The surface this binder covers lies on the large ribosomal subunit protein eL33 from the TACK group of archaea. It spans the start of the chain and neighbouring strands and loops, mixing hydrophobic side chains with charged ones. The binder is a helical miniprotein of 68 residues.

Target sequence: MSITVLKGSTGIIINYRRAKHDQKTNEILIKFPGINSEKTAAKLIGKKIIWESPKGKRIKGKIVATHGKKGTLRARMEKGIPGEAIGGQVILY

Starting binder sequence: SRAREIAEAMSDAELERAMSLALRLVAKYGIPPTEDEEEYEAQLARYMSKEMRELILAIFDEDDERFP

The predicted pose of the binder on its target:
């Protein structure tokens, strides 16, 4: 078992990753507690995440890059997430 | 082990359901990511029995093996 992969750990969806012409609701910024540097965050690149709505809707995604120097991560989800997911959690799987 | 045997015997659909349940159970306890497997297991031990931890970890391992 990889020491950098903690299935069930949760992060917070901060916001969509905004582009001026195209807002793609499947690209998001996330933050995990305890992940506070770009170097540490980079260890999560490639890891799988899932968001689940209160009604059981599930959207899978993957961490694709670091974002900035403070541990924020960029993820690409398989489908656009609804606005209600912002501020909610994603789960490492 | 019994936990590994259970996980290995699951169909793909059963494993997907088991993964979903295991992830939600662990997520409930708010365990932060760590690089240390011993720390991770110690955190799980605060909330669940040894048997449950073994099953959850076996499900996670089998999912990684089957769906890398």

Every structure and change in binding described here is a prediction, not a measurement. Substitutions are always in the binder, and each candidate is made from the running best and compared with it.

Q: Is S20W predicted to give a stronger binder, a weaker binder, or no change?

A: A much stronger binder. In helix 2, the small serine hydrogen-bonded to target R58 and rested against it. Tryptophan lies against both R58 and target I50. Its broad ring probably buries enough surface to outweigh contacts lost elsewhere, including the salt bridge from binder E16 to target R58. S20W is carried forward.

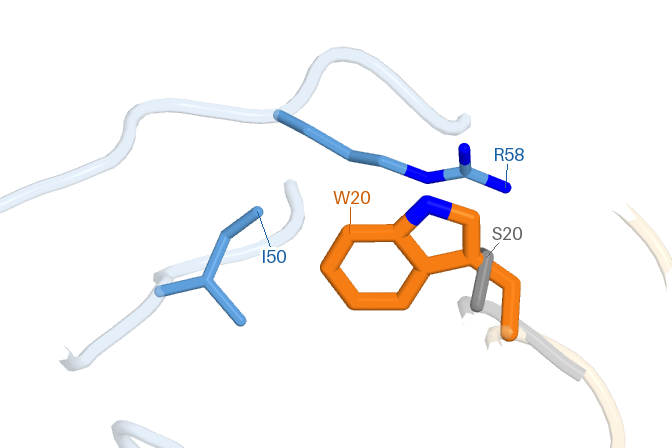
S20W beside target I50 and R58, with the old side chain gray, the new one orange and the target's residues blue. Here and below, any dashes link polar atoms that lie close in one sampled model; the discussion ignores those that don't recur across predictions.

Q: Is the candidate with R24D and I31S an improvement over the running best?

A: No, it is predicted to be a large step backward. R24, in helix 2, formed a salt bridge with target E52, and the backbone of loop residue I31 hydrogen-bonded to target S9. The candidate cannot be placed reliably on the target. Aspartate might repel E52, but either substitution could be responsible.

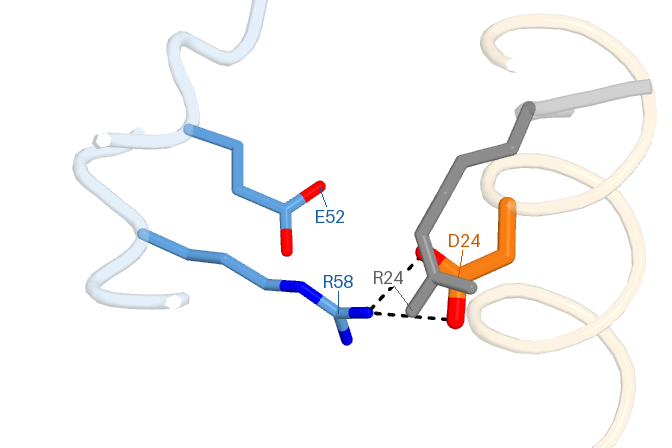
R24D with target E52 and R58.

Q: Could you tell me whether W20S with R24K improves affinity?

A: No, predicted affinity drops. Lysine keeps the salt bridge to target E52, but serine gives up target I50 and only grazes R58. Since tryptophan helped on its own, its removal is the likely cause.

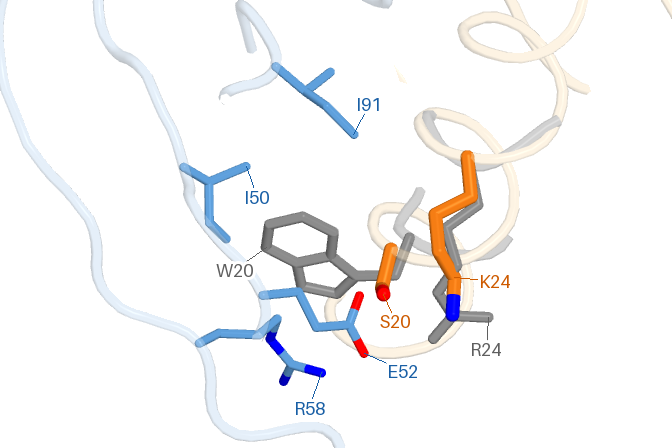
W20S and R24K with target I50, E52, R58 and I91.

Q: Does R24F with P33V favour binding or disfavour it?

A: The pair favours predicted binding. R24 paired with target E52 but sat near the like charge of target R58. Phenylalanine rests against both and reaches target I91, plausibly trading mixed electrostatics for buried surface. In the loop, proline touched target S9, F32, L44 and L92, whereas valine touches F32 and I35. Neither substitution can take the credit alone, and both are kept.

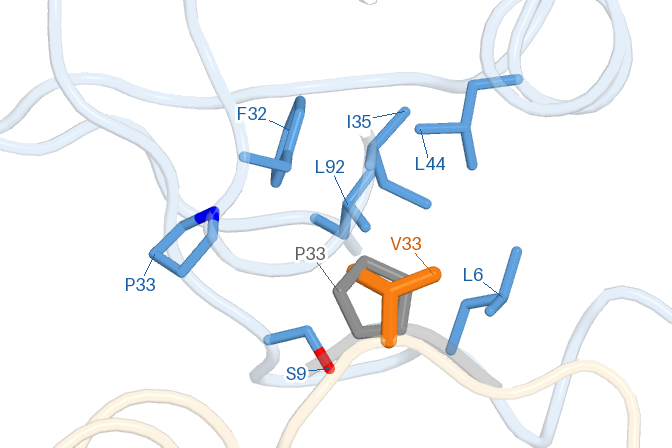
P33V among target residues including S9, F32, I35, L44 and L92.

Q: What happens to binding if we go with F24L and F60I?

A: Predicted binding gets much weaker. The F24 ring covered target E52, R58 and I91, while F60, in helix 4, lay against target K7. No dependable bound arrangement emerges for the candidate. Both replacements are hydrophobic, so ring size or shape may matter at one or both sites.

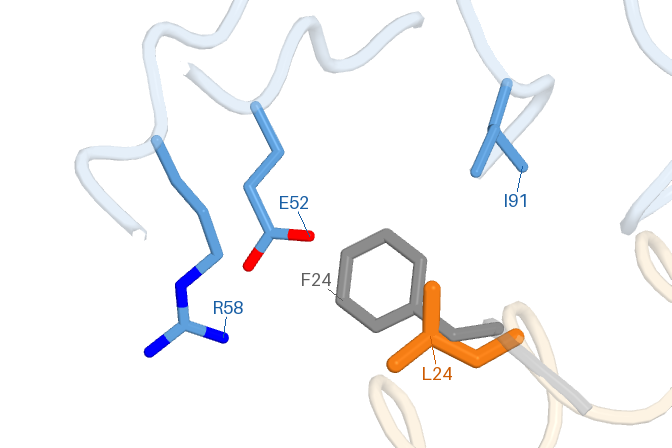
F24L with target E52, R58 and I91.

Q: Does E5R with L23V hurt binding?

A: No, it is predicted to help. Position 5, in helix 1, has no lasting target contact before or after. In helix 2, leucine touched target K7, I91 and Y93, while valine retains only Y93, and binder W20 leaves target R58. These contacts do not explain the gain. Both substitutions join the running best.

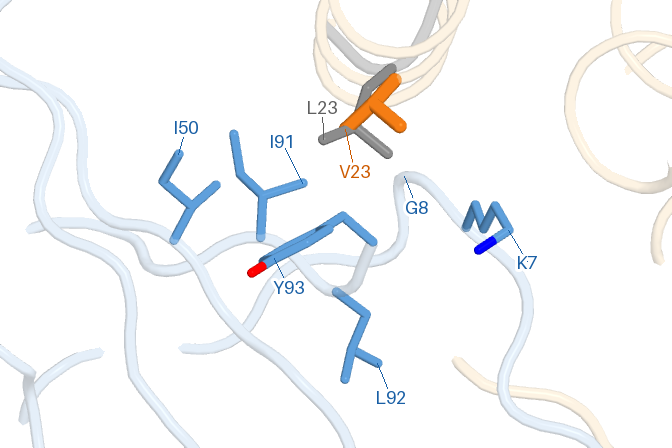
L23V with target residues including K7, I91 and Y93.

Q: Does M19Q make a stronger binder, a weaker one, or no difference?

A: A much weaker one, by prediction. Methionine in helix 2 only brushed target Y93, and glutamine sits more fully against it. Binder W20 regains target R58, while binder E35 loses target M1. The contacts offer no clear reason for so large a drop.

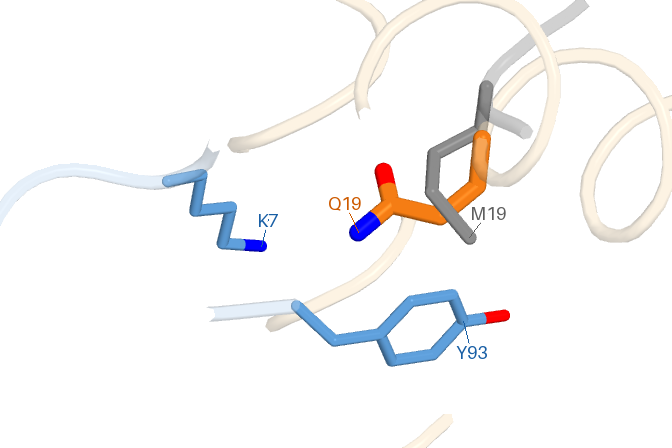
M19Q with target K7 and Y93.

Q: Do E35Y and Y40W together improve on the running best?

A: No, they are a major predicted setback. Loop residue E35 touched target M1 and formed a salt bridge with target K43. Y40, in helix 3, hydrogen-bonded to the backbone of target K7. How the candidate would dock is uncertain, but it lacks both the negative charge and the Y40 hydroxyl, and either loss could matter.

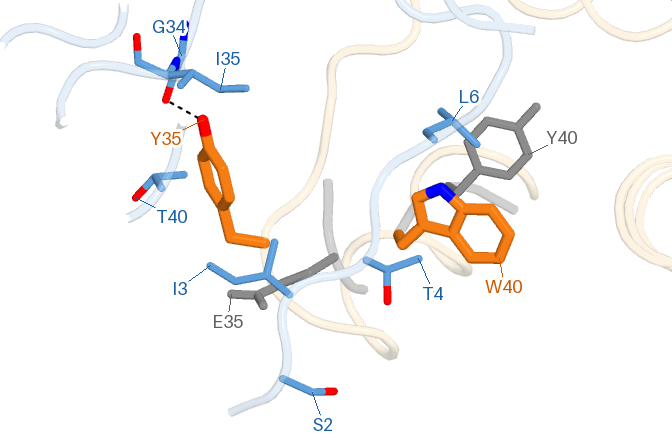
E35Y and Y40W near target residues including I3, T4, L6 and T40.

Q: Would you say that D63E improves affinity?

A: No, affinity is predicted to fall. Neither acid holds a steady target contact from this spot in helix 4. Binder E35 loses its touch on target M1, but that does little to explain the result.

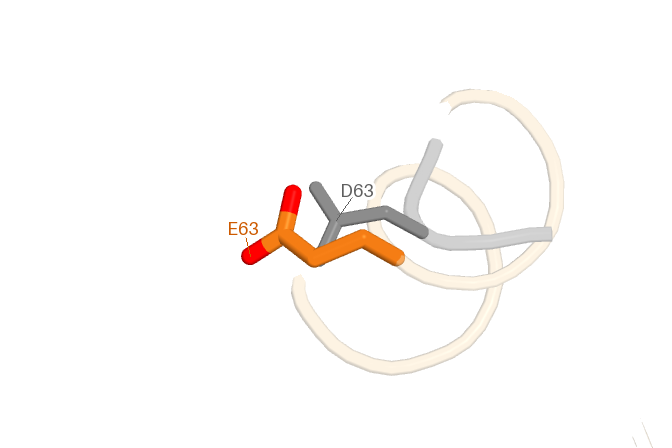
D63E, with no target residue close enough to be drawn.

Q: Is binding favoured or disfavoured by E35H with F60E?

A: It is strongly disfavoured in the prediction, and the candidate has no trustworthy placement. Histidine lacks the charge that paired E35 with target K43. Glutamate at 60 might attract target K7, but removes the ring that lay against it. The two effects cannot be separated.

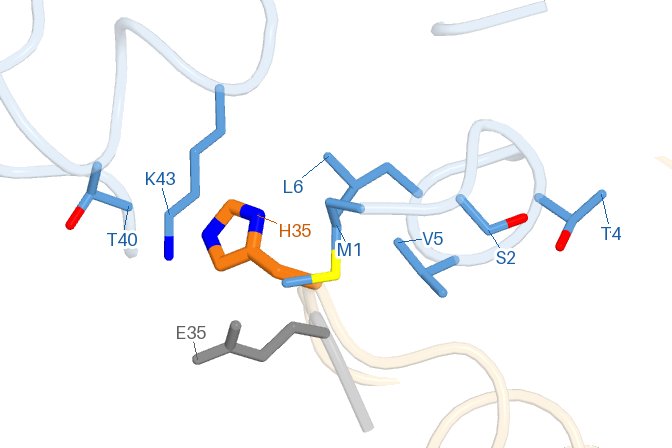
E35H with target residues including M1 and K43.

Q: What becomes of binding with E37R and D63E?

A: Predicted binding improves. Neither position had a steady target contact. Now R37, in helix 3, rests against target V5, and E63 forms a salt bridge with target K7. Because D63E alone was worse, the gain seems to need E37R, either by itself or by helping E63 reach the lysine. Both are carried forward.

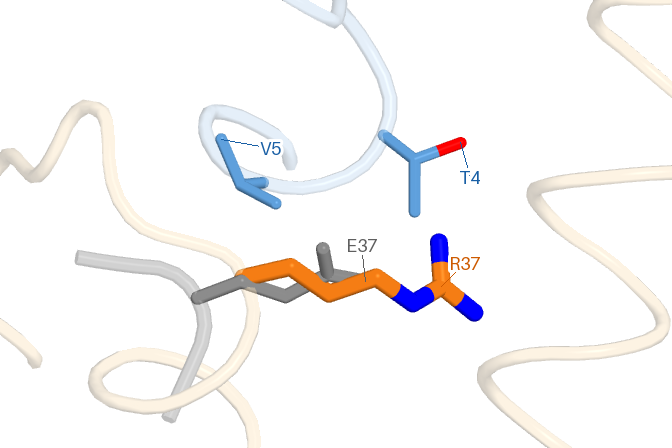
E37R with target T4 and V5.

Q: Does V23E hurt binding?

A: Yes, it hurts predicted binding badly. In the running best, valine nestles against target K7 and Y93, but with glutamate the binder has no reliable position. Despite the nearby lysine, burying a charge here is probably too costly.

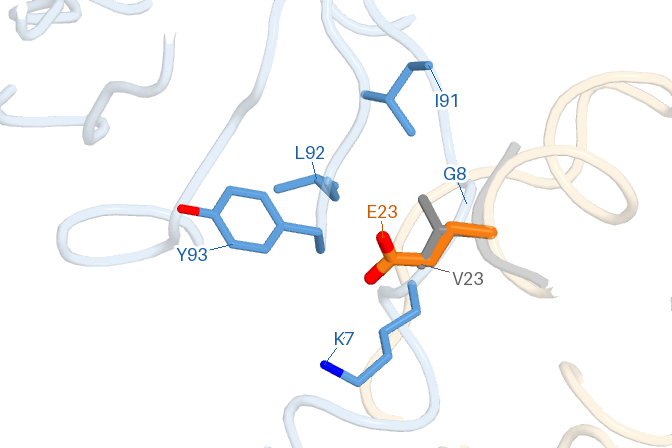
V23E, laid onto the earlier design's pose, with target residues including K7, I91 and Y93.

Q: Where does F24H with R37H belong: stronger, weaker, or unchanged?

A: Much weaker, as computed. H24 hydrogen-bonds to target E52 and still touches I91, but loses the contact phenylalanine made with R58. H37 stays against target V5. Binder E16 and M19 gain contacts, while W20 loses target K60, D61 loses its hydrogen bond to target T4, and E63 loses its salt bridge. The interface appears to shift, and either histidine could be the cause.

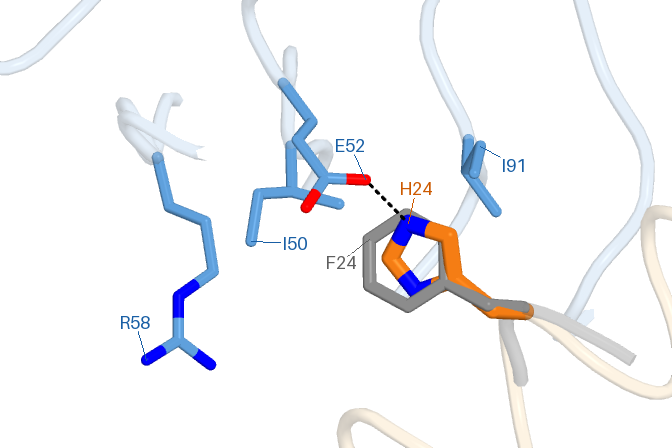
F24H with target I50, E52, R58 and I91.

Q: Is V23L with L57S an improvement over the running best?

A: No, the prediction is far worse. Leucine at 23 keeps target K7 and Y93 and adds I91. In helix 4, L57 only skimmed target T4, and serine makes no steady contact. Binder F60 also loses T4, although W20 regains target R58. L57 may support helix 4, but leucine at 23 was also present before an earlier gain, so blame remains open.

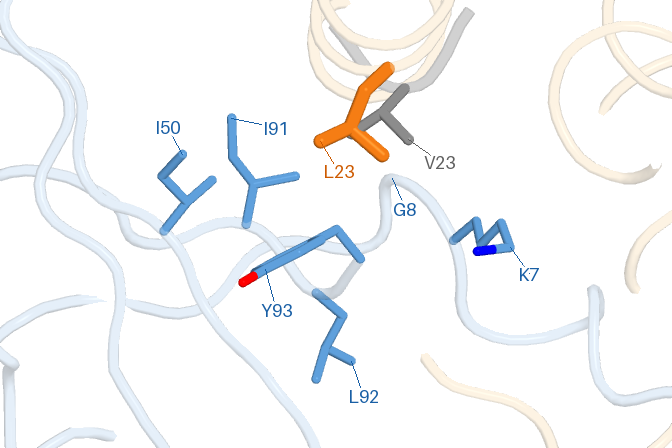
V23L with target residues including K7, I91 and Y93.

Q: Can you tell me whether I31T raises affinity?

A: No, predicted affinity drops sharply. Threonine keeps the backbone hydrogen bond to target S9, and binder V33 even gains contact with that serine. The contacts leave the loss unexplained, though isoleucine may help hold the loop in shape.

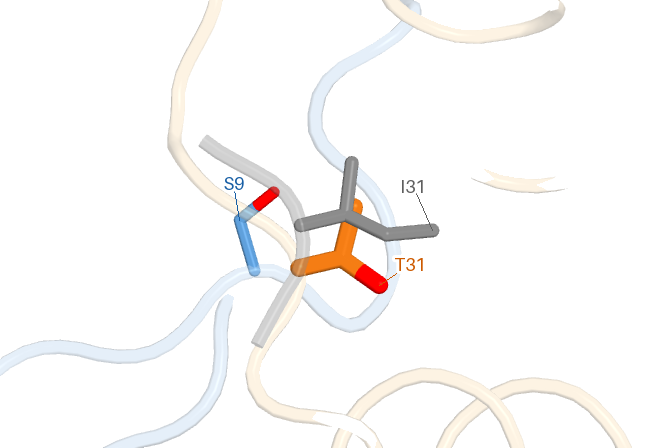
I31T with target S9.

Q: Does E35K with F60V favour binding or disfavour it?

A: It heavily disfavours predicted binding, leaving no credible docked arrangement. E35 touched target M1 and paired with K43, which lysine would be expected to repel. Valine also removes the F60 ring from target T4 and K7. Either change could account for the loss.

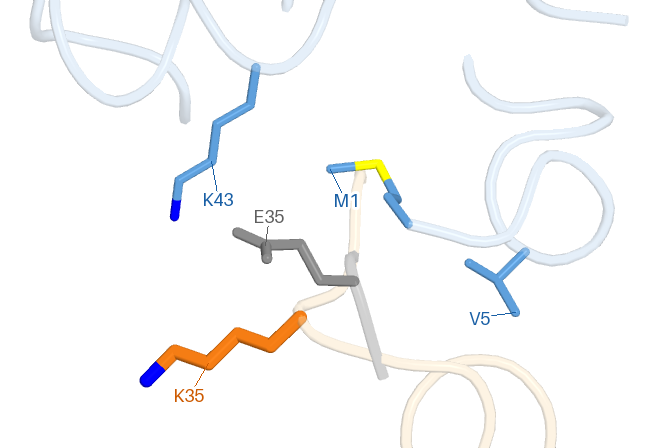
E35K, laid onto the earlier design's pose, with target M1, V5 and K43.

The best design overall carries E5R, S20W, L23V, R24F, P33V, E37R and D63E. It is predicted to bind far better than the starting design, and its interface is modelled with confidence.

Final binder sequence: SRARRIAEAMSDAELERAMWLAVFLVAKYGIPVTEDREEYEAQLARYMSKEMRELILAIFDEEDERFP

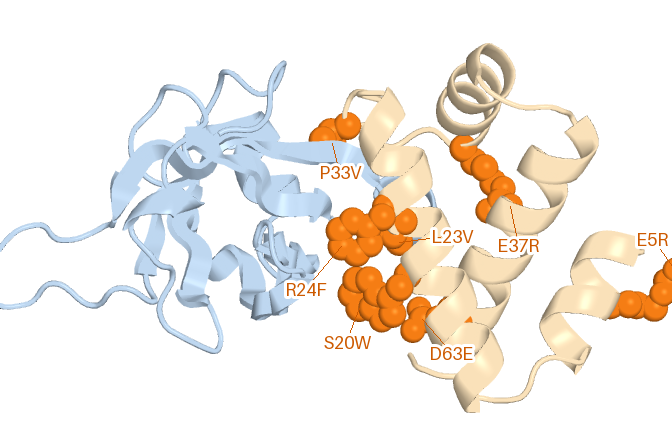
The whole final complex, with the target pale blue, the binder pale orange and the side chains that differ from the start as orange spheres.

For this target, the predictions favour broad aromatic side chains on helix 2, with W20 against target I50, K60 and Y93, and F24 across target E52, R58 and I91. Between them, position 23 suits a nonpolar residue, valine in the best design. In the loop, they favour isoleucine at 31, whose backbone bonds to target S9, and accommodate V33 beside target F32 and I35. An acid at 35 pairs with target K43.

Near the start of the target chain, the favoured arrangement sets binder R37 against target V5 and bonds D61 to target T4. It surrounds target K7 with a backbone hydrogen bond from Y40, the ring of F60, and salt bridges from E63 and D64. Support for E35, Y40 and F60 is less direct, since they were only replaced in paired substitutions.

The predictions argue against shrinking W20, and against glutamine at 19, glutamate at 23, threonine at 31, or D63E without E37R. They also discourage giving up the phenylalanines at 24 and 60 or the acid at 35, even though a replacement may look chemically similar or offer a new polar contact.